# Substitutions in a minibinder against a two-component transcriptional regulator

The target was a two-component transcriptional regulator from Pseudomonadota.

Target sequence: MDTLTLDPSSHRVTVDGEALEMGPTEFRLLHFFMTHPERVYSRSQLLDRVWGRNTYVEERTVDVHILRLRKVLAPSGCDRFVQTVRGAGYRFSLQA

Starting binder sequence: SKEYYAAIDTVDENGEPVFLIFEINEDGKVIWANYGDGLPLSEGAIELFERMKIDMPPAKSAESIEERARVALEKNGYPFFAFVEIN

The two are predicted to dock like this:
Amino acid sequence: MDTLTLDPSSHRVTVDGEALEMGPTEFRLLHFFMTHPERVYSRSQLLDRVWGRNTYVEERTVDVHILRLRKVLAPSGCDRFVQTVRGAGYRFSLQA
Amino acid sequence: SKEYYAAIDTVDENGEPVFLIFEINEDGKVIWANYGDGLPLSEGAIELFERMKIDMPPAKSAESIEERARVALEKNGYPFFAFVEIN
């Protein structure tokens, strides 16, 4: 099983020691998820936590960045950790 | 380079609500599609993806990627969509 790690101080993400390149929004999204696993967050909650207050960004933007995050994680299979809970939002789970 | 996304509400192969997201490059070509939930595309979603690739109008002076996507989506029955630009 691949080991996904994220280092906030170096801004590095690796799977089994290999660096993954991602955009700054995907990094913040992944960081939030990895520090709050197993909980379901709505699109509105993710906007507040990752994009911040006073954003005028449409909630569907969350979906785009989830997709982009999954694309980066897909070669390693770690995309399976980023889960959609229909009608509720998204969850990060290492028990997948 | 810039990335563009258009997201629509639709249904999956089981009739459940999903978001279908199209990736559009700087040339206005629809280069990818995926569901927001990560499940495989239904046959209908694949067909729509191919239609979108065909129906994106060519660039005109001052016409934005968003307006070109609107034309293609409206032609395919989706007048309401979210549009996202990534720099």

All structures and outcomes below were predicted by computation, and none was measured in an experiment.

## Step 1: Glu3→Thr + Ala7→Arg

On the binder's first strand, Glu3 formed a salt bridge with target Arg68, and Ala7 grazed target Arg60. Replacing them with threonine and arginine was predicted to be very harmful, and the starting design remained the parent sequence. The variant could not be placed reliably on the target. Losing a salt bridge and adding positive charge beside an arginine were both plausible causes.

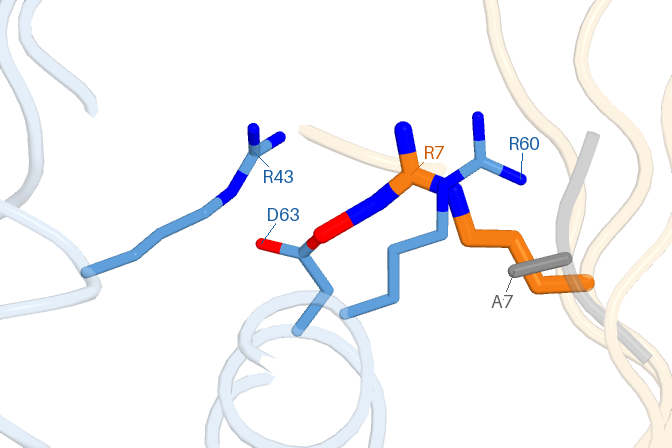
Ala7→Arg is shown near target Arg43, Arg60 and Asp63, with the old side chain gray, the new one orange and target residues blue. These views use one predicted model apiece and draw its polar contacts as dashes; the description keeps to bonds found in a majority of the models.

## Step 2: Ile21→Phe + Asp37→Leu

Binder Ile21, on the second strand, lay against target Asp63, Val64 and Leu67, while binder Asp37, in a loop, touched target Thr84 and paired with Arg86. With phenylalanine and leucine in their places, predicted affinity fell sharply, and both were dropped. No dependable binding geometry emerged. The ring may have crowded the target helix, and leucine could not supply a salt bridge, but their effects were not separated.

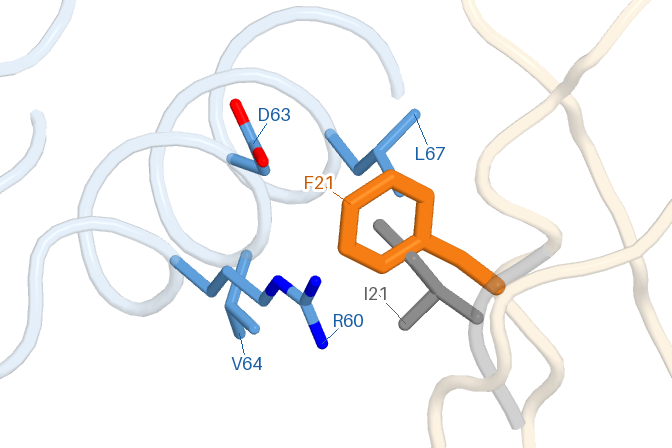
Ile21→Phe is shown with target Arg60, Asp63, Val64 and Leu67.

## Step 3: Glu16→Gln

Glutamine replaced Glu16, a second-strand binder residue in marginal contact with target Arg86. The variant was predicted to bind more weakly and was set aside. Its position on the target was uncertain, and so faint an original contact did not explain the loss.

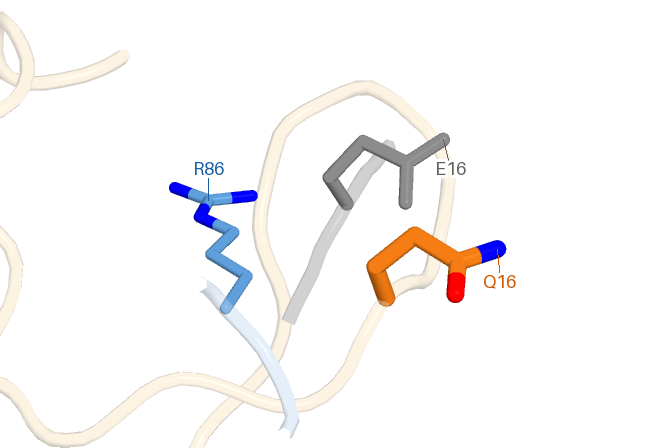
Glu16→Gln is shown beside target Arg86.

## Step 4: Tyr5→His + Phe19→Asn

Binder Tyr5, on the first strand, rested against target Val64 and Arg68 and hydrogen-bonded to the latter. Binder Phe19, on the second, met target Arg43, Arg60 and Asp63. Exchanging them for histidine and asparagine was predicted to be harmful, so the parent sequence stood. The modelled complex was too uncertain to read, although either substitution could have removed useful nonpolar contact.

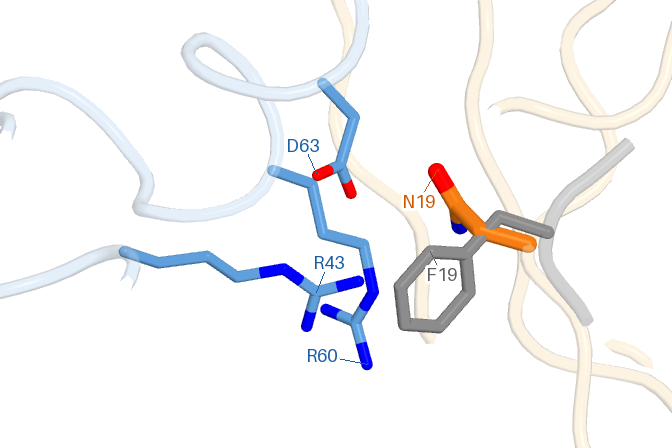
Phe19→Asn is shown with target Arg43, Arg60 and Asp63.

## Step 5: Ile86→His

Ile86, on the binder's fourth strand, leaned against target Arg68. Predicted affinity fell with histidine there, and isoleucine stayed. No trustworthy arrangement was obtained, but an aliphatic side chain may have suited the hydrocarbon stem of arginine better than a polar ring did.

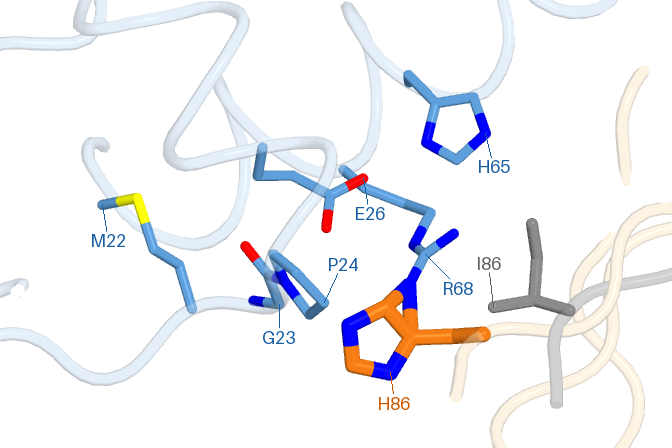
Ile86→His is shown with target residues including Glu26, His65 and Arg68.

## Step 6: Phe19→Val

Valine replaced binder Phe19, whose ring had contacted target Arg43, Arg60 and Asp63. Predicted affinity rose greatly, and this variant became the parent sequence.

Val19 touched only target Asp63, but binder Asp9 gained a salt bridge with target Arg43 and settled against Arg60. Removing the ring probably gave these charged groups room to meet. Valine also favors strands, unlike the asparagine of step 4, although that comparison was clouded by the accompanying substitution.

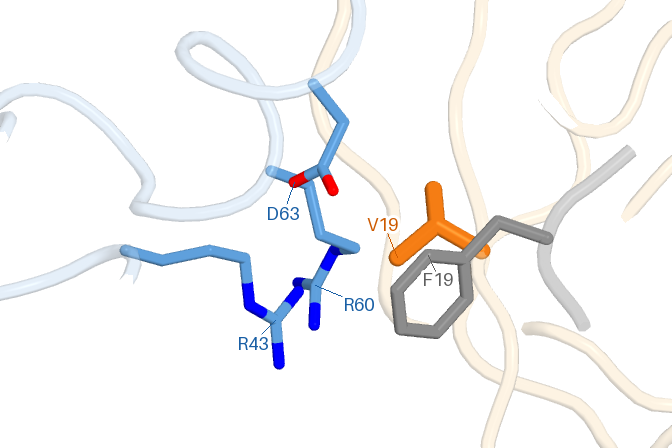
Phe19→Val is shown with target Arg43, Arg60 and Asp63.

## Step 7: Ala82→Glu

Binder Ala82, on the fourth strand, sat against target Glu58 and Arg60. The glutamate variant was predicted to bind far more weakly and was discarded. Its contacts could not be assigned with confidence. A long acidic side chain may have been cramped here, or repelled by target Glu58 despite the neighboring arginine.

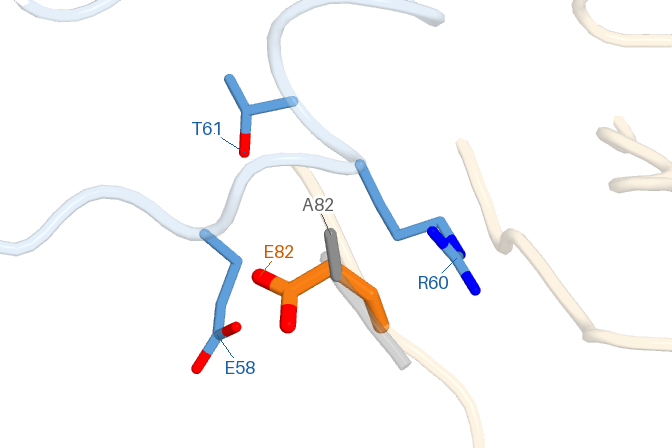
Ala82→Glu is shown with target Glu58, Arg60 and Thr61.

## Step 8: Phe80→Asp

Phe80, in a binder loop, only brushed target Arg60. Substituting aspartate was predicted to be helpful, and the change was carried forward.

Asp80 made a salt bridge and a backbone hydrogen bond with target Arg60. These apparently outweighed two costs: Asp80 lay near the like charge of target Glu58, and binder Asp9 lost the contacts it had gained in step 6.

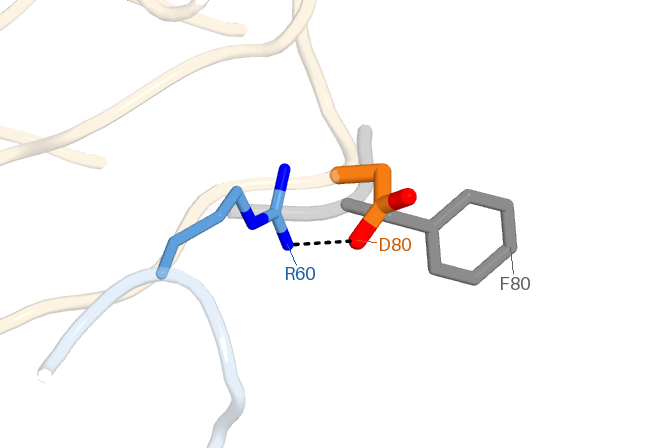
Phe80→Asp is shown beside target Arg60.

## Step 9: Val84→Leu

Leucine replaced binder Val84, which contacted target Thr61 and Val64 from the fourth strand. The substitution was predicted to be harmless but offered no advantage, so valine stayed. Leucine touched the same residues, suggesting room for slightly more hydrocarbon. Binder Asp9 regained its salt bridge with target Arg43, and binder Asp80 no longer lay close to target Glu58, without net benefit.

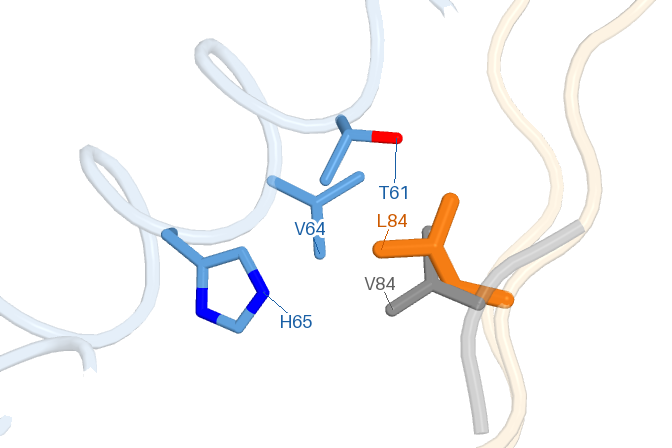
Val84→Leu is shown with target Thr61, Val64 and His65.

## Step 10: Ala7→Gln

Binder Ala7 lightly touched target Arg60 and Val64. With glutamine there, predicted affinity fell steeply, and alanine was retained.

Gln7 hydrogen-bonded to the backbone of target Arg60 and pressed against Val64, and binder Asp80 was no longer near target Glu58. However, binder Tyr5 lost its hydrogen bond to target Arg68. A long side chain at position 7 probably disturbed the surrounding fit, a reading also consistent with step 1.

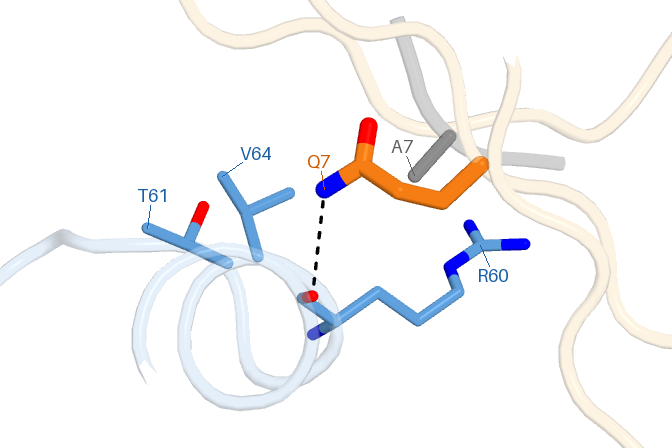
Ala7→Gln is shown with target Arg60, Thr61 and Val64.

## Step 11: Gly36→Asn

In the parent sequence, loop residue Gly36 made only glancing contact with target Thr84. The asparagine variant was predicted to bind more tightly and was adopted.

Asn36 lay against target Asp63, made backbone hydrogen bonds with target Arg70 and Thr84, and hydrogen-bonded to target Tyr90. This polar network likely anchored the loop, compensating for lost contact between binder Trp32 and target Lys71.

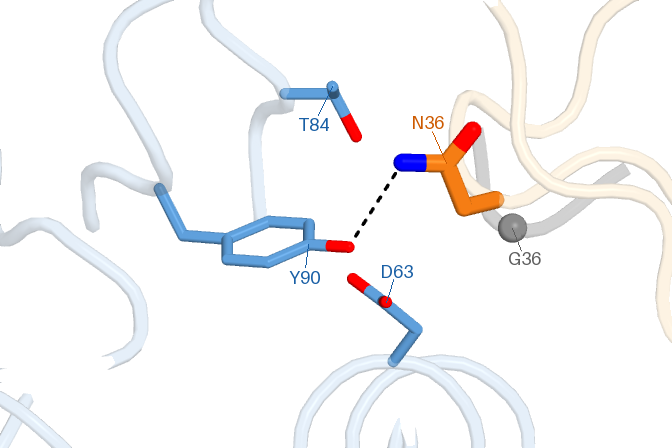
Gly36→Asn is shown with target Asp63, Thr84 and Tyr90.

## Step 12: Tyr5→Asp + Asn36→Ile

Aspartate replaced binder Tyr5, which had engaged target Val64 and Arg68, and isoleucine replaced binder Asn36, which had engaged target Asp63, Arg70, Thr84 and Tyr90. The pair was predicted to be very harmful and was not kept.

Asp5 still touched target Val64 and formed a salt bridge with Arg68. Ile36 contacted target Asp63, Ile66, Leu67 and Tyr90 and kept the backbone bond to Arg70, but lost the hydrogen bonds to Thr84 and Tyr90. Binder Asp9 and Pro17 gained contacts with target Arg60 and Arg86, respectively. These additions apparently could not make up for the missing aromatic ring, the missing hydrogen bonds, or both.

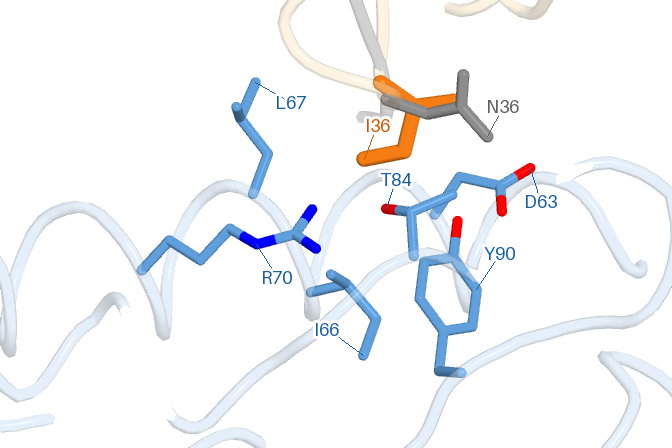
Asn36→Ile is shown with target Asp63, Ile66, Leu67, Arg70, Thr84 and Tyr90.

## Step 13: Glu16→Tyr

Binder Glu16, still just within reach of target Arg86, was changed to tyrosine. Predicted affinity was essentially unchanged, and glutamate stayed. The ring rested against target Arg86, perhaps offsetting the lost charge in a way that glutamine in step 3 could not.

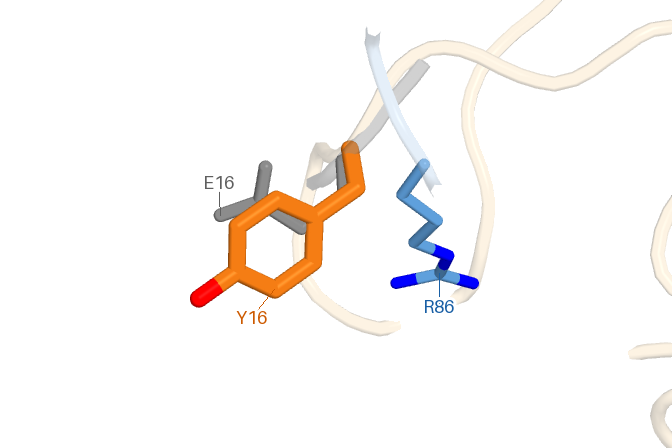
Glu16→Tyr is shown beside target Arg86.

## Step 14: Trp32→Asp + Ala82→Thr

Trp32, on the binder's third strand, by now had no persistent target contact, while binder Ala82 touched target Arg60. Introducing aspartate and threonine raised predicted affinity, and both entered the parent sequence.

Asp32 formed a salt bridge with target Lys71. Thr82 nestled against target Glu58 and Arg60 and hydrogen-bonded to both, and binder Ala7 gained firmer contact with target Arg60. Unlike the glutamate of step 7, a short, neutral side chain able to donate and accept hydrogen bonds plausibly suited these oppositely charged neighbors. Neither substitution was tried alone, so the gain belonged to the pair.

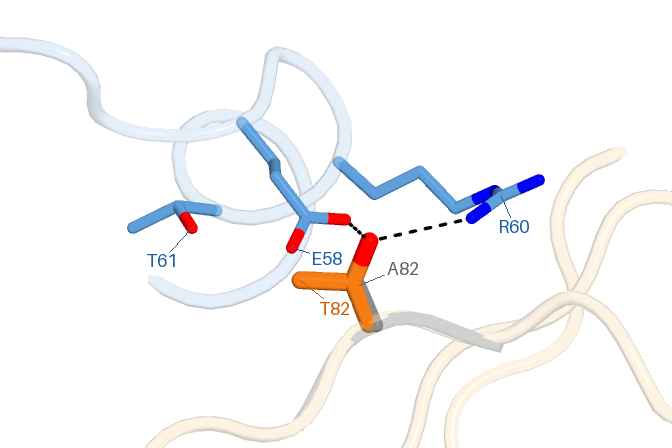
Ala82→Thr is shown with target Glu58, Arg60 and Thr61.

## Step 15: Ile8→Val

Binder Ile8, on the first strand, skimmed target Arg60. Shortening it to valine was predicted to be harmless, and the parent sequence was left as it was. Valine made the same faint contact, suggesting that the missing carbon had contributed little.

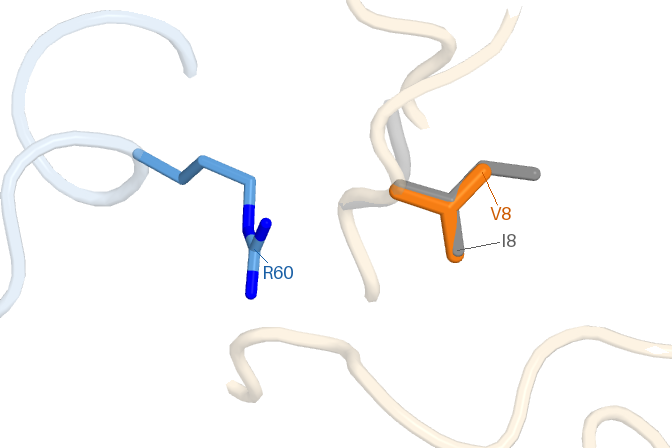
Ile8→Val is shown beside target Arg60.

## Step 16: Asp12→Glu

Glutamate replaced binder Asp12, a first-strand residue salt-bridged to target Arg86. Predicted affinity held about level, and aspartate was retained. The bridge persisted, so charge probably mattered more than side-chain length.

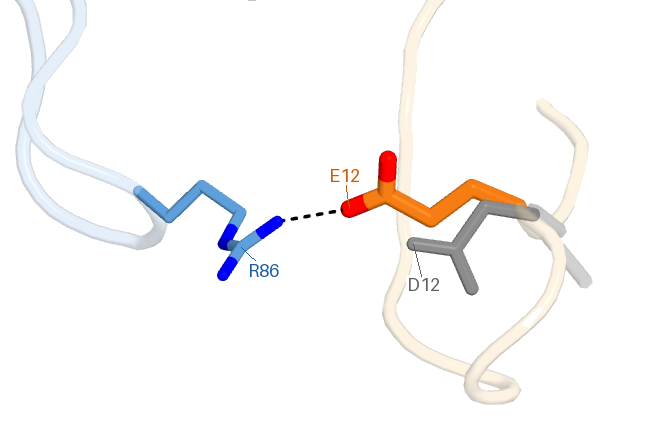
Asp12→Glu is shown beside target Arg86.

## The resulting design

The best design came from step 14 and carried Phe19→Val + Trp32→Asp + Gly36→Asn + Phe80→Asp + Ala82→Thr. It was predicted to bind far more tightly than the start, with a confidently modelled interface.

Final binder sequence: SKEYYAAIDTVDENGEPVVLIFEINEDGKVIDANYNDGLPLSEGAIELFERMKIDMPPAKSAESIEERARVALEKNGYPDFTFVEIN

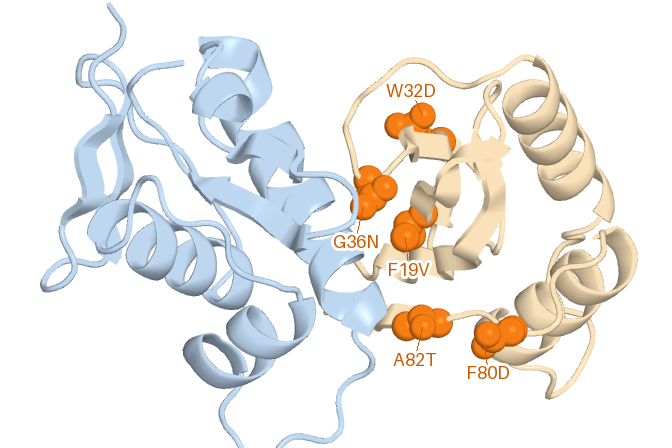
The whole final complex is shown with the target pale blue, the binder pale orange and side chains that differ from the start as orange spheres.

## What this target wants from a binder

The predictions favored a largely nonpolar sheet face over the target helix bearing Thr61, Asp63, Val64, Leu67 and Arg68. On the binder, that meant tyrosine at 5, compact valine at 19, isoleucine at 21 and 86, and valine or leucine at 84, with Asn34 also resting on target Leu67.

Around that center, they favored acidic binder residues facing basic target residues: Glu3 with Arg68, Asp9 and Asp80 with Arg60, Glu23 and Asp32 with Lys71, and Asp37 and either acid at 12 with Arg86. Neutral hydrogen-bonding side chains completed the binder's interface, with asparagine at 36 and, in combination with Asp32, threonine at 82.

The predictions argued against long side chains at binder position 7, phenylalanine at 19, glutamine at 16, glutamate at 82 and histidine at 86. Replacing binder Glu3, Tyr5, Ile21, Asn36 or Asp37 also looked risky, though that evidence came only from paired substitutions. Overall, they favored matching size and charge to each local site, since added contacts alone did not ensure higher predicted affinity.